Substitutions in a minibinder against a DUF167 domain protein

The target is a DUF167 domain protein from Hypocreales.

Target sequence: MASGCAVRFVVGSKLSPRIGALVLRLRVKPGTSNDREGVSSVLDDCVELCVAAQARDGEANRAVVRLLSDVVGLPKSRFRLTHGAKSRDKTVMLGGVTAEEAPALASSILGLLQRASG

Starting binder sequence: PSEWQRTFKEFLEEYRREYGEEKLSDEMLEDIRRQNREAEDQWELIAFLIDNYEDIFDAYQEYLQQ

All structures here, and all judgments of whether a change helps, harms or preserves binding, are computed rather than measured.

Trial 1 is W43F. If it goes ahead, the reference (the best design so far, here the starting binder) is predicted to be roughly matched. W43, in the binder's third helix, rests against target V10, V11, G12, G20, A21 and M93. Phenylalanine keeps all but V11, which suggests that a smaller aromatic ring covers this nonpolar patch adequately. The reference keeps W43.

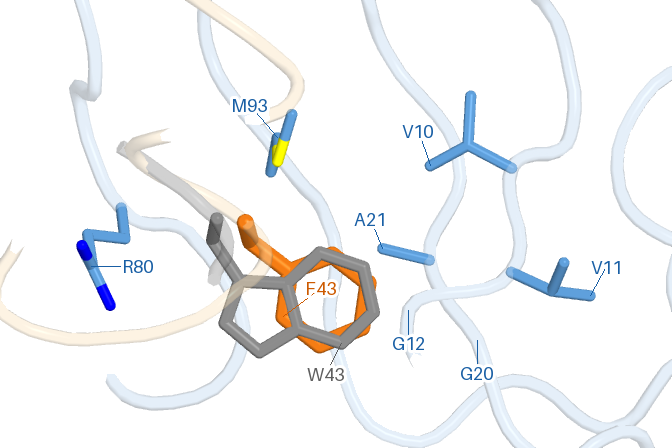
W43F with target V10, V11, G12, G20, A21, R80 and M93; close-ups show the old side chain in gray, the new in orange and target residues in blue. Only one of the repeated predictions is pictured each time, with dashes for its possible hydrogen bonds; a bond that most other predictions lack is treated as absent in the text.

In trial 2, the Q42Y variant shows reduced predicted binding. Binder Q42, in helix 3, touches target G12. Tyrosine also reaches target S13 and hydrogen-bonds to the backbone of V11 and G12, but binder W43, D51 and Y63 lose interactions with target V11, R25 and K14, respectively. The local gains seem to cost more elsewhere, and Q42 stays.

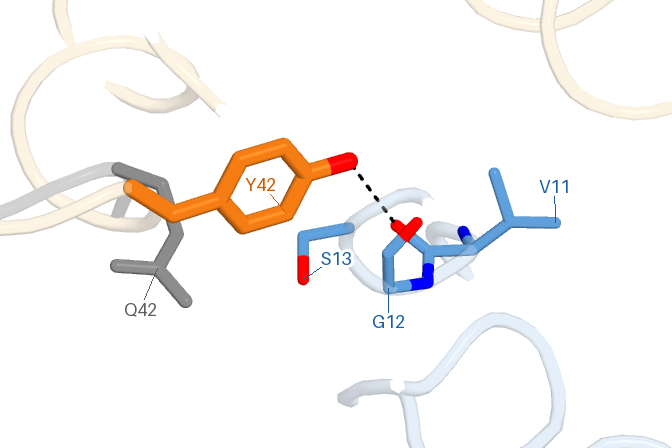
Q42Y with target V11, G12 and S13.

Trial 3 makes L64F. As long as it is included, the binder is expected to underperform the reference badly. L64, in helix 4, lies along the target loop from V11 to K14, whereas the variant cannot be placed reliably on the target. A rigid ring may fit this loop less well than leucine, which is retained.

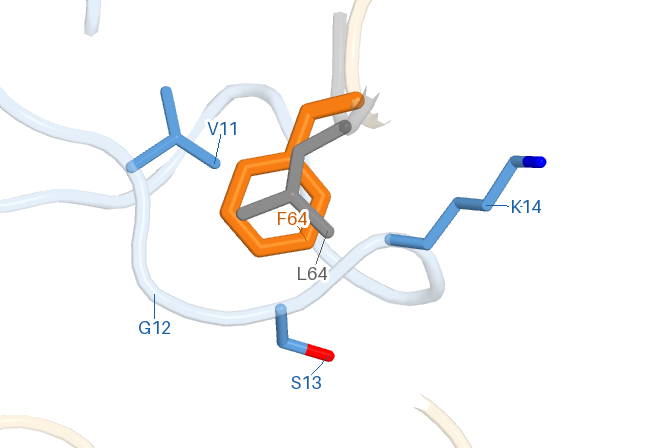
L64F with target V11, G12, S13 and K14.

If trial 4's D51E+D58Y+L64V is engineered into the binder, the target is predicted to find it a far looser partner. Binder D51 and D58 form salt bridges with target R25 and R8, respectively. The substitutions lengthen the first acid, remove the second and shorten the side chain against the target loop. No dependable complex emerges to show which matters, and all are dropped.

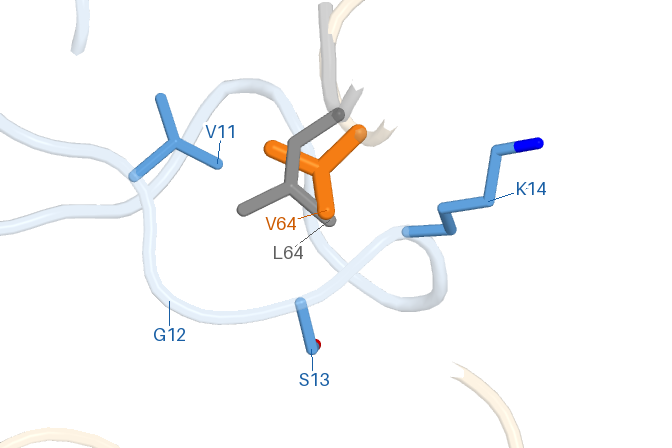
L64V with target V11, G12, S13 and K14.

Under Q42A+A47G+Q65N, trial 5, predicted affinity goes down sharply. In the reference, Q42 meets target G12, A47 meets target T82, and Q65 only grazes target V11. Smaller side chains could reduce packing, and glycine can destabilize a helix, but the variant's position is too uncertain to assign a cause. The reference stands.

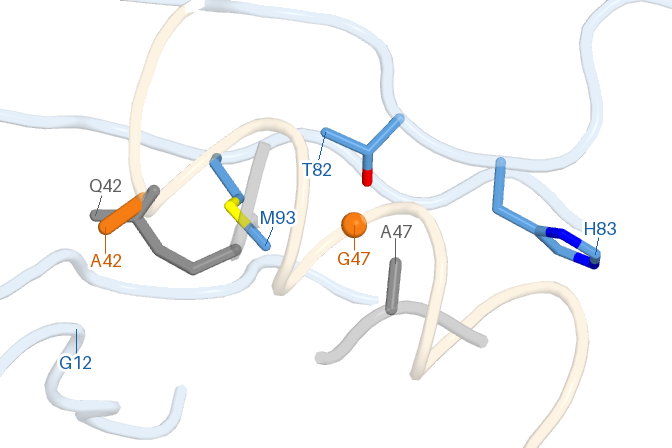
A47G and Q42A with target G12, T82, H83 and M93.

Trial 6 puts F57Y+Q61F+L64Y into helix 4, and the reference remains by far the better predicted binder. Its F57 lies against target R8 and V10, while its Q61 touches V10 and hydrogen-bonds to the target's V11 backbone. A phenylalanine side chain cannot make that bond, and the added bulk may crowd the loop, though there is no trustworthy structure to confirm either idea.

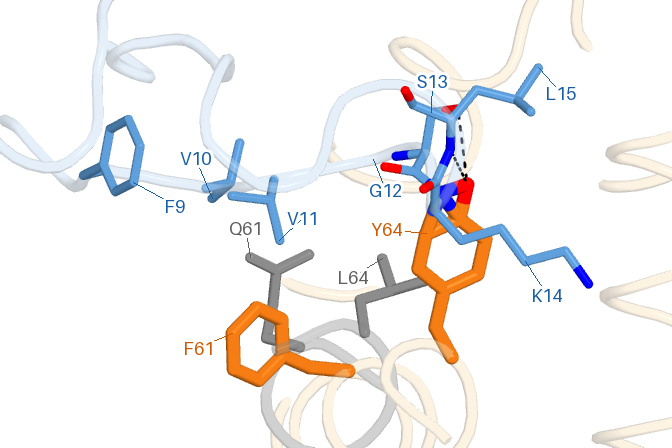
L64Y and Q61F with target F9, V10, V11, G12, S13, K14 and L15.

In trial 7, the F57W variant shows greatly reduced computed binding and is set aside. It has no well-defined placement on the target. Tryptophan is plausibly too large for the space that phenylalanine occupies beside target R8 and V10.

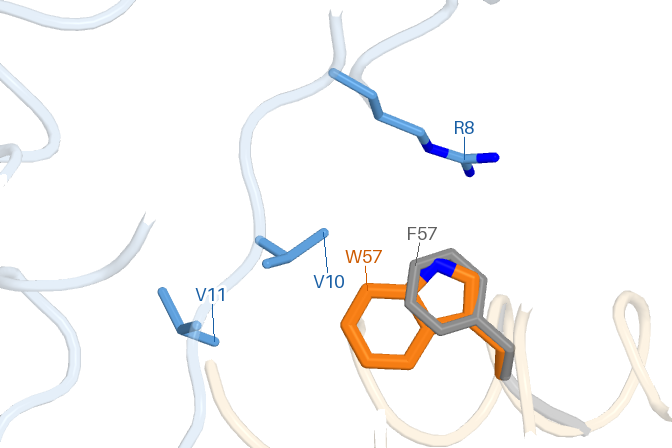
F57W overlaid on the reference pose, with target R8, V10 and V11.

Trial 8 takes A47G alone. With it included, the binder is expected to track the reference closely. Alanine's packing against target T82 gives way to glancing contact with T82, H83, T91 and M93. Binder F48 now meets target H83, binder D51 hydrogen-bonds to target T91, and binder E54 replaces D51 in the salt bridge with target R25. These shifts may offset the missing methyl group. A47G alone therefore does not explain trial 5, and the reference is unchanged.

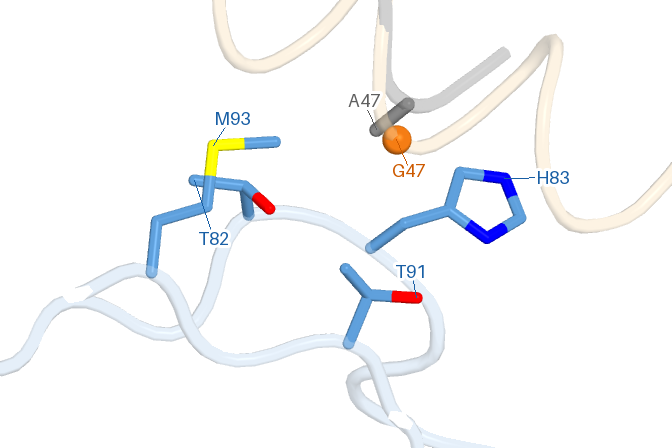
A47G with target T82, H83, T91 and M93.

Engineering in D41F+D51L, trial 9, gives the target a much looser predicted partner. Binder D41, in a loop, pairs with target R80, while binder D51, in helix 3, pairs with target R25 and hydrogen-bonds to H83. Nonpolar replacements would forfeit those interactions, a likely cost, although the variant's contacts cannot be resolved. Neither is kept.

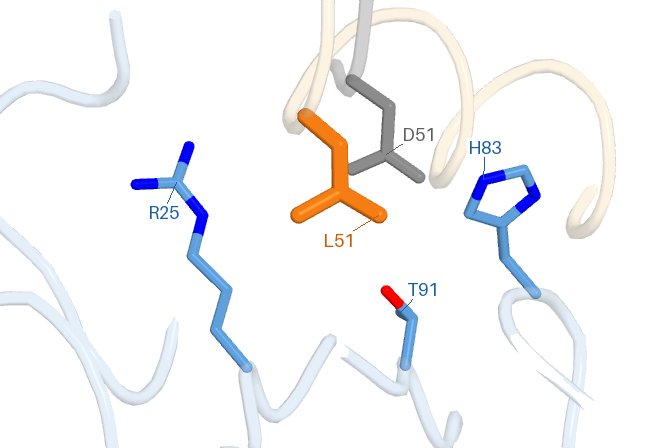
D51L with target R25, H83 and T91.

Under I46W, trial 10, modelled affinity falls steeply. Binder I46, in helix 3, nestles against target V10 and M93, a good chemical match for an aliphatic side chain. The variant finds no convincing fit, perhaps because tryptophan holds the helix away from the target's strands. I46 stays.

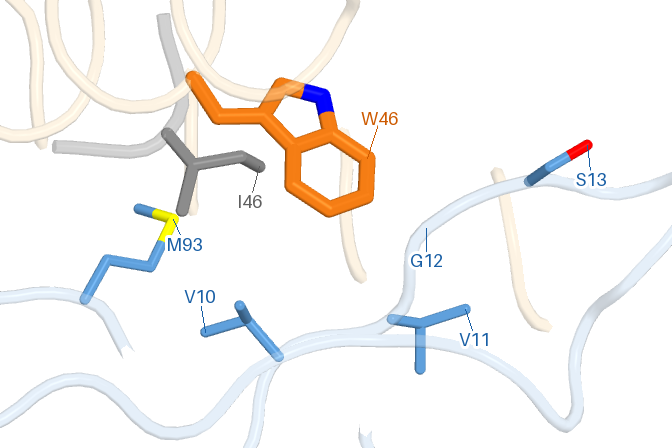
I46W with target V10, V11, G12, S13 and M93.

If trial 11's E3L+A47Y goes ahead, the reference is predicted to be much the better binder, so it is retained. Binder E3, in helix 1, touches target L15, and binder A47 sits against target T82. Tyrosine may not fit where alanine does, but with the complex uncertain, its effect cannot be separated from that of E3L.

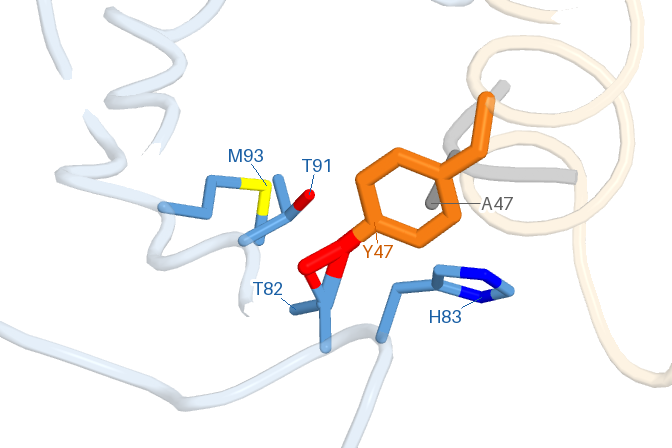
A47Y with target T82, H83, T91 and M93.

In trial 12, the T7E+D51Q variant shows improved predicted binding and becomes the reference. In helix 1, T7 simply touches target K14, whereas E7 lies against both S13 and K14 and hydrogen-bonds to S13 and the K14 backbone. Binder Q51 gives up the salt bridge to target R25 and the hydrogen bond to H83, but stays against H83 and bonds to T91. Binder E54 picks up target R25 and S3, and binder F48 meets target H83. The gain may come from this wider polar network, though neither substitution can be credited alone.

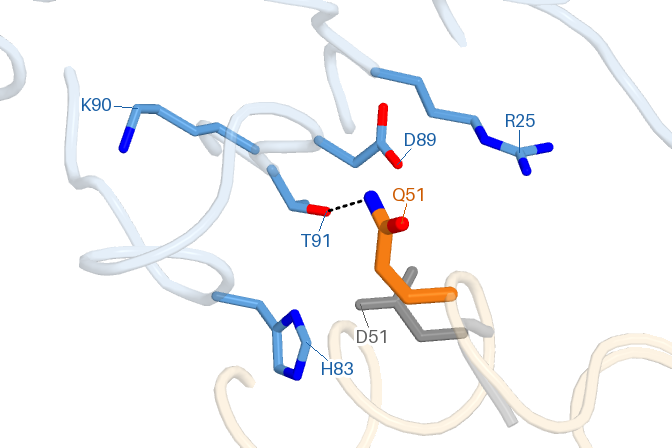
D51Q with target R25, H83, D89, K90 and T91.

As long as trial 13's E3D+D41A+Y63V is included, the binder is expected to fall far short of the reference. The substitutions shorten the side chains touching target L15 and K14 and remove an acid paired with target R80. Any of these could matter, and no reliable bound structure distinguishes them. All are discarded.

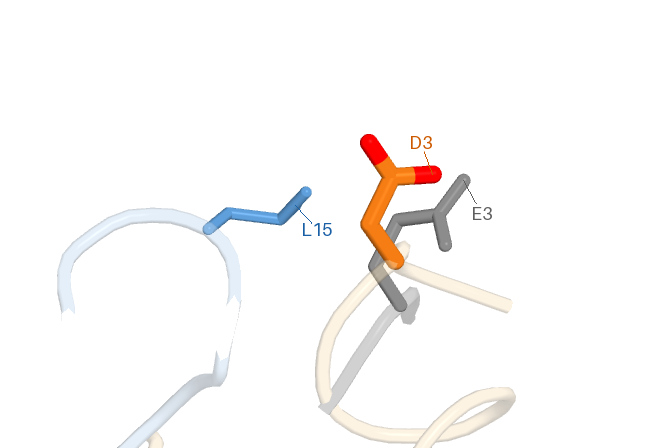
E3D with target L15.

If E44K+F57L is built in, as in trial 14, the target is predicted to find the binder a far looser partner. E44, in helix 3, forms a salt bridge with target R80, which lysine would probably repel. F57L shrinks the side chain against target R8 and V10. The variant's placement is doubtful, this trial alone cannot divide the blame, and the reference holds.

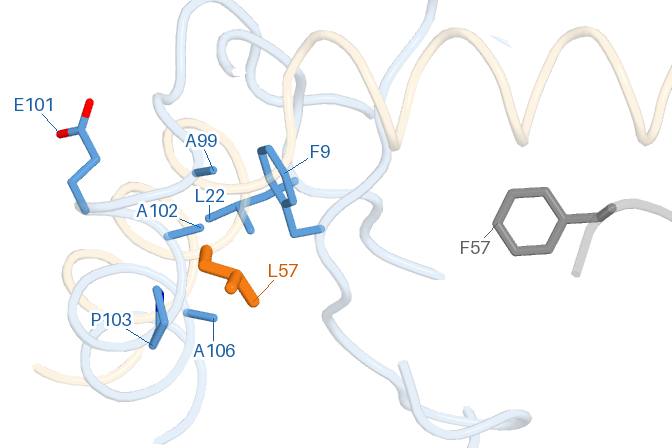
F57L overlaid on the reference pose, with target F9, L22, A99, E101, A102, P103 and A106.

Under A47N+I50F+L64W, trial 15, computed affinity drops heavily. In the reference, A47 faces target T82, H83 and T91, I50 faces target V23 and R25, and L64 follows target V11 to S13. Every replacement is larger, so crowding is a reasonable guess in the absence of a credible complex. None is carried forward.

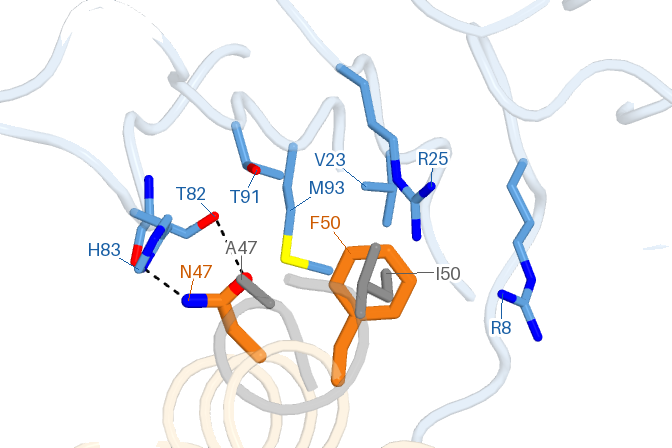
A47N and I50F with target R8, V23, R25, T82, H83, T91 and M93.

Trial 16 takes F57L alone. If it goes ahead, the reference is predicted to be outperformed, so this variant takes its place. Leucine stays against target R8 but loses V10, while binder E40 loses a salt bridge with target R80 and binder F48 leaves target H83. These contacts do not explain the gain. The comparison does point to E44K as the damaging substitution in trial 14.

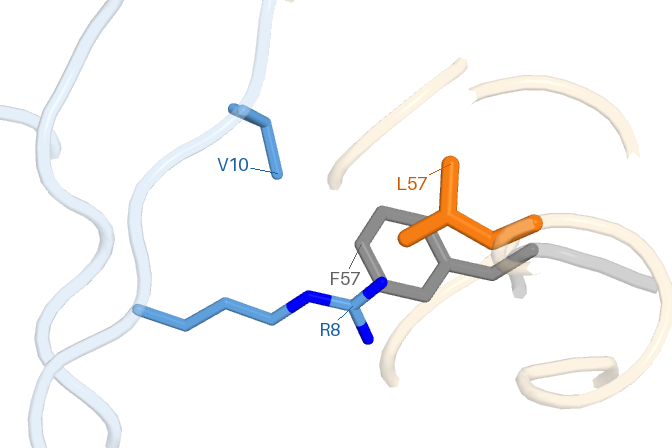
F57L with target R8 and V10.

In trial 17, the E30R+A47G+Q65R variant shows improved modelled binding and becomes the reference. Binder position 30, in helix 2, has no lasting target contact before or after, and R65 loses glutamine's faint touch on target V11. G47 only skims the surface where alanine presses on target T82 and T91, while binder F48 regains target H83. Glycine may let helix 3 settle differently, but it was about neutral in trial 8, and the source of the gain remains unclear.

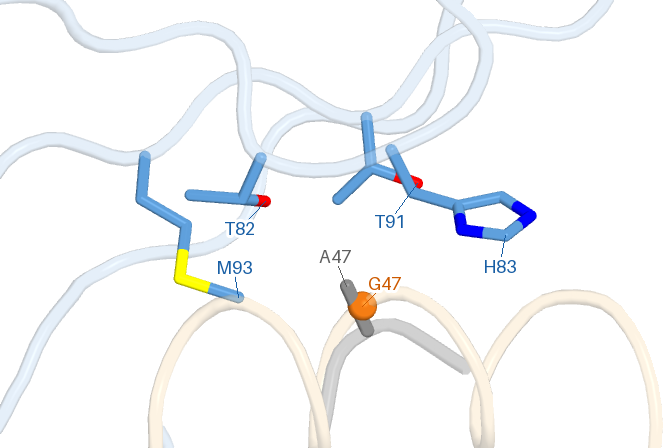
A47G with target T82, H83, T91 and M93.

With trial 18's I50F+Y63G+L64Y included, the binder is expected to trail the reference by a wide margin. F50 adds contacts with target R8, L24 and T91 and a backbone hydrogen bond to R25, and binder Y64 reaches target K14. However, binder G63 loses K14, binder E7 loses its packing on target S13 and its bond to the K14 backbone, and binder I46 leaves target M93. As in trial 2, new contacts apparently fail to repay those disturbed, and the set is dropped.

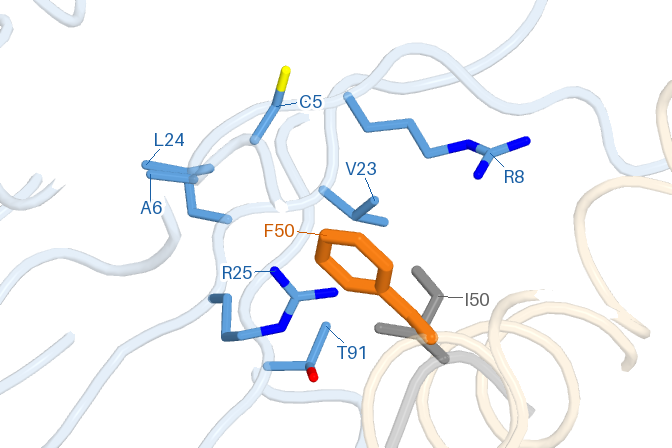
I50F with target C5, A6, R8, V23, L24, R25 and T91.

If trial 19's D41E+W43Q+Y63Q is engineered in, the target is predicted to find the binder a much looser partner. The set lengthens an acid paired with target R80, puts a polar side chain on the nonpolar patch around target V10 and M93, and removes the ring beside target K14. Losing W43 is a plausible cause, but it is not isolated and no clear binding mode emerges. The reference stays.

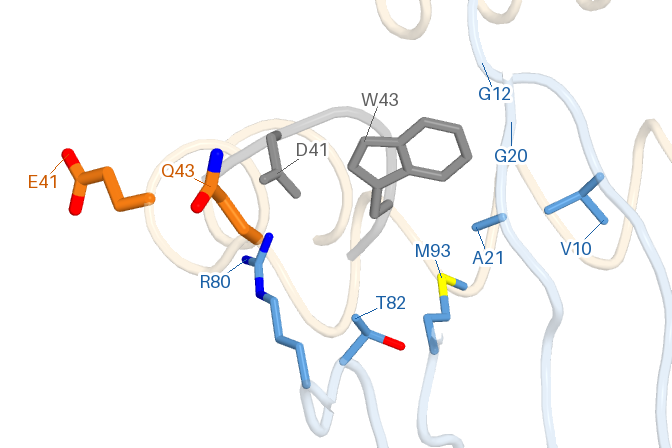
W43Q and D41E overlaid on the reference pose, with target V10, G12, G20, A21, R80, T82 and M93.

The best design overall comes from trial 17. It carries T7E+E30R+A47G+D51Q+F57L+Q65R, has a confidently modelled interface, and is predicted to bind far better than the starting binder.

Final sequence: PSEWQREFKEFLEEYRREYGEEKLSDEMLRDIRRQNREAEDQWELIGFLIQNYEDILDAYQEYLRQ

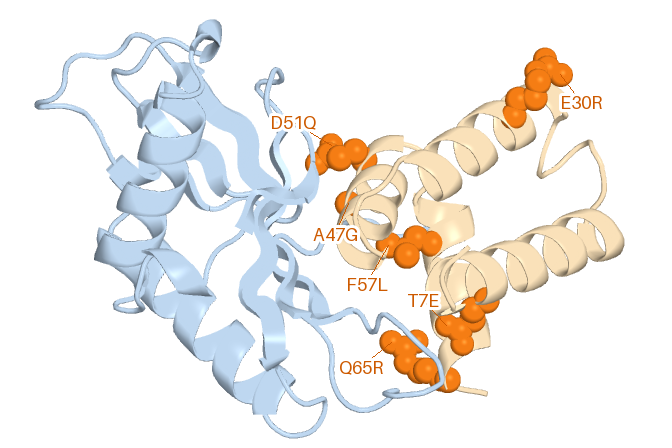
The whole final complex, with the target in pale blue, the binder in pale orange and side chains that differ from the start as orange spheres.

The predictions favor a binder with a closely fitted nonpolar center: an aromatic residue at 43, either tryptophan or phenylalanine, and isoleucine at 46 over target V10 and M93, with I50 retained against target V23 and R25. They favor alanine or glycine at 47, leucine over larger rings at 57, and leucine at 64 along the target loop.

Around that center, they favor acids facing the target's arginines, with binder D41 and E44 at R80, E54 at R8 and R25, and D58 at R8. Binder E7 and Q61 supply hydrogen bonds to the target loop's backbone, and binder Q51 supplies one to target T91, although E7 and Q51 are supported only as a pair. The predictions argue against lysine at 44 and against bulky aromatic replacements at 42, 46, 57 and 64, even when a larger side chain adds contacts of its own.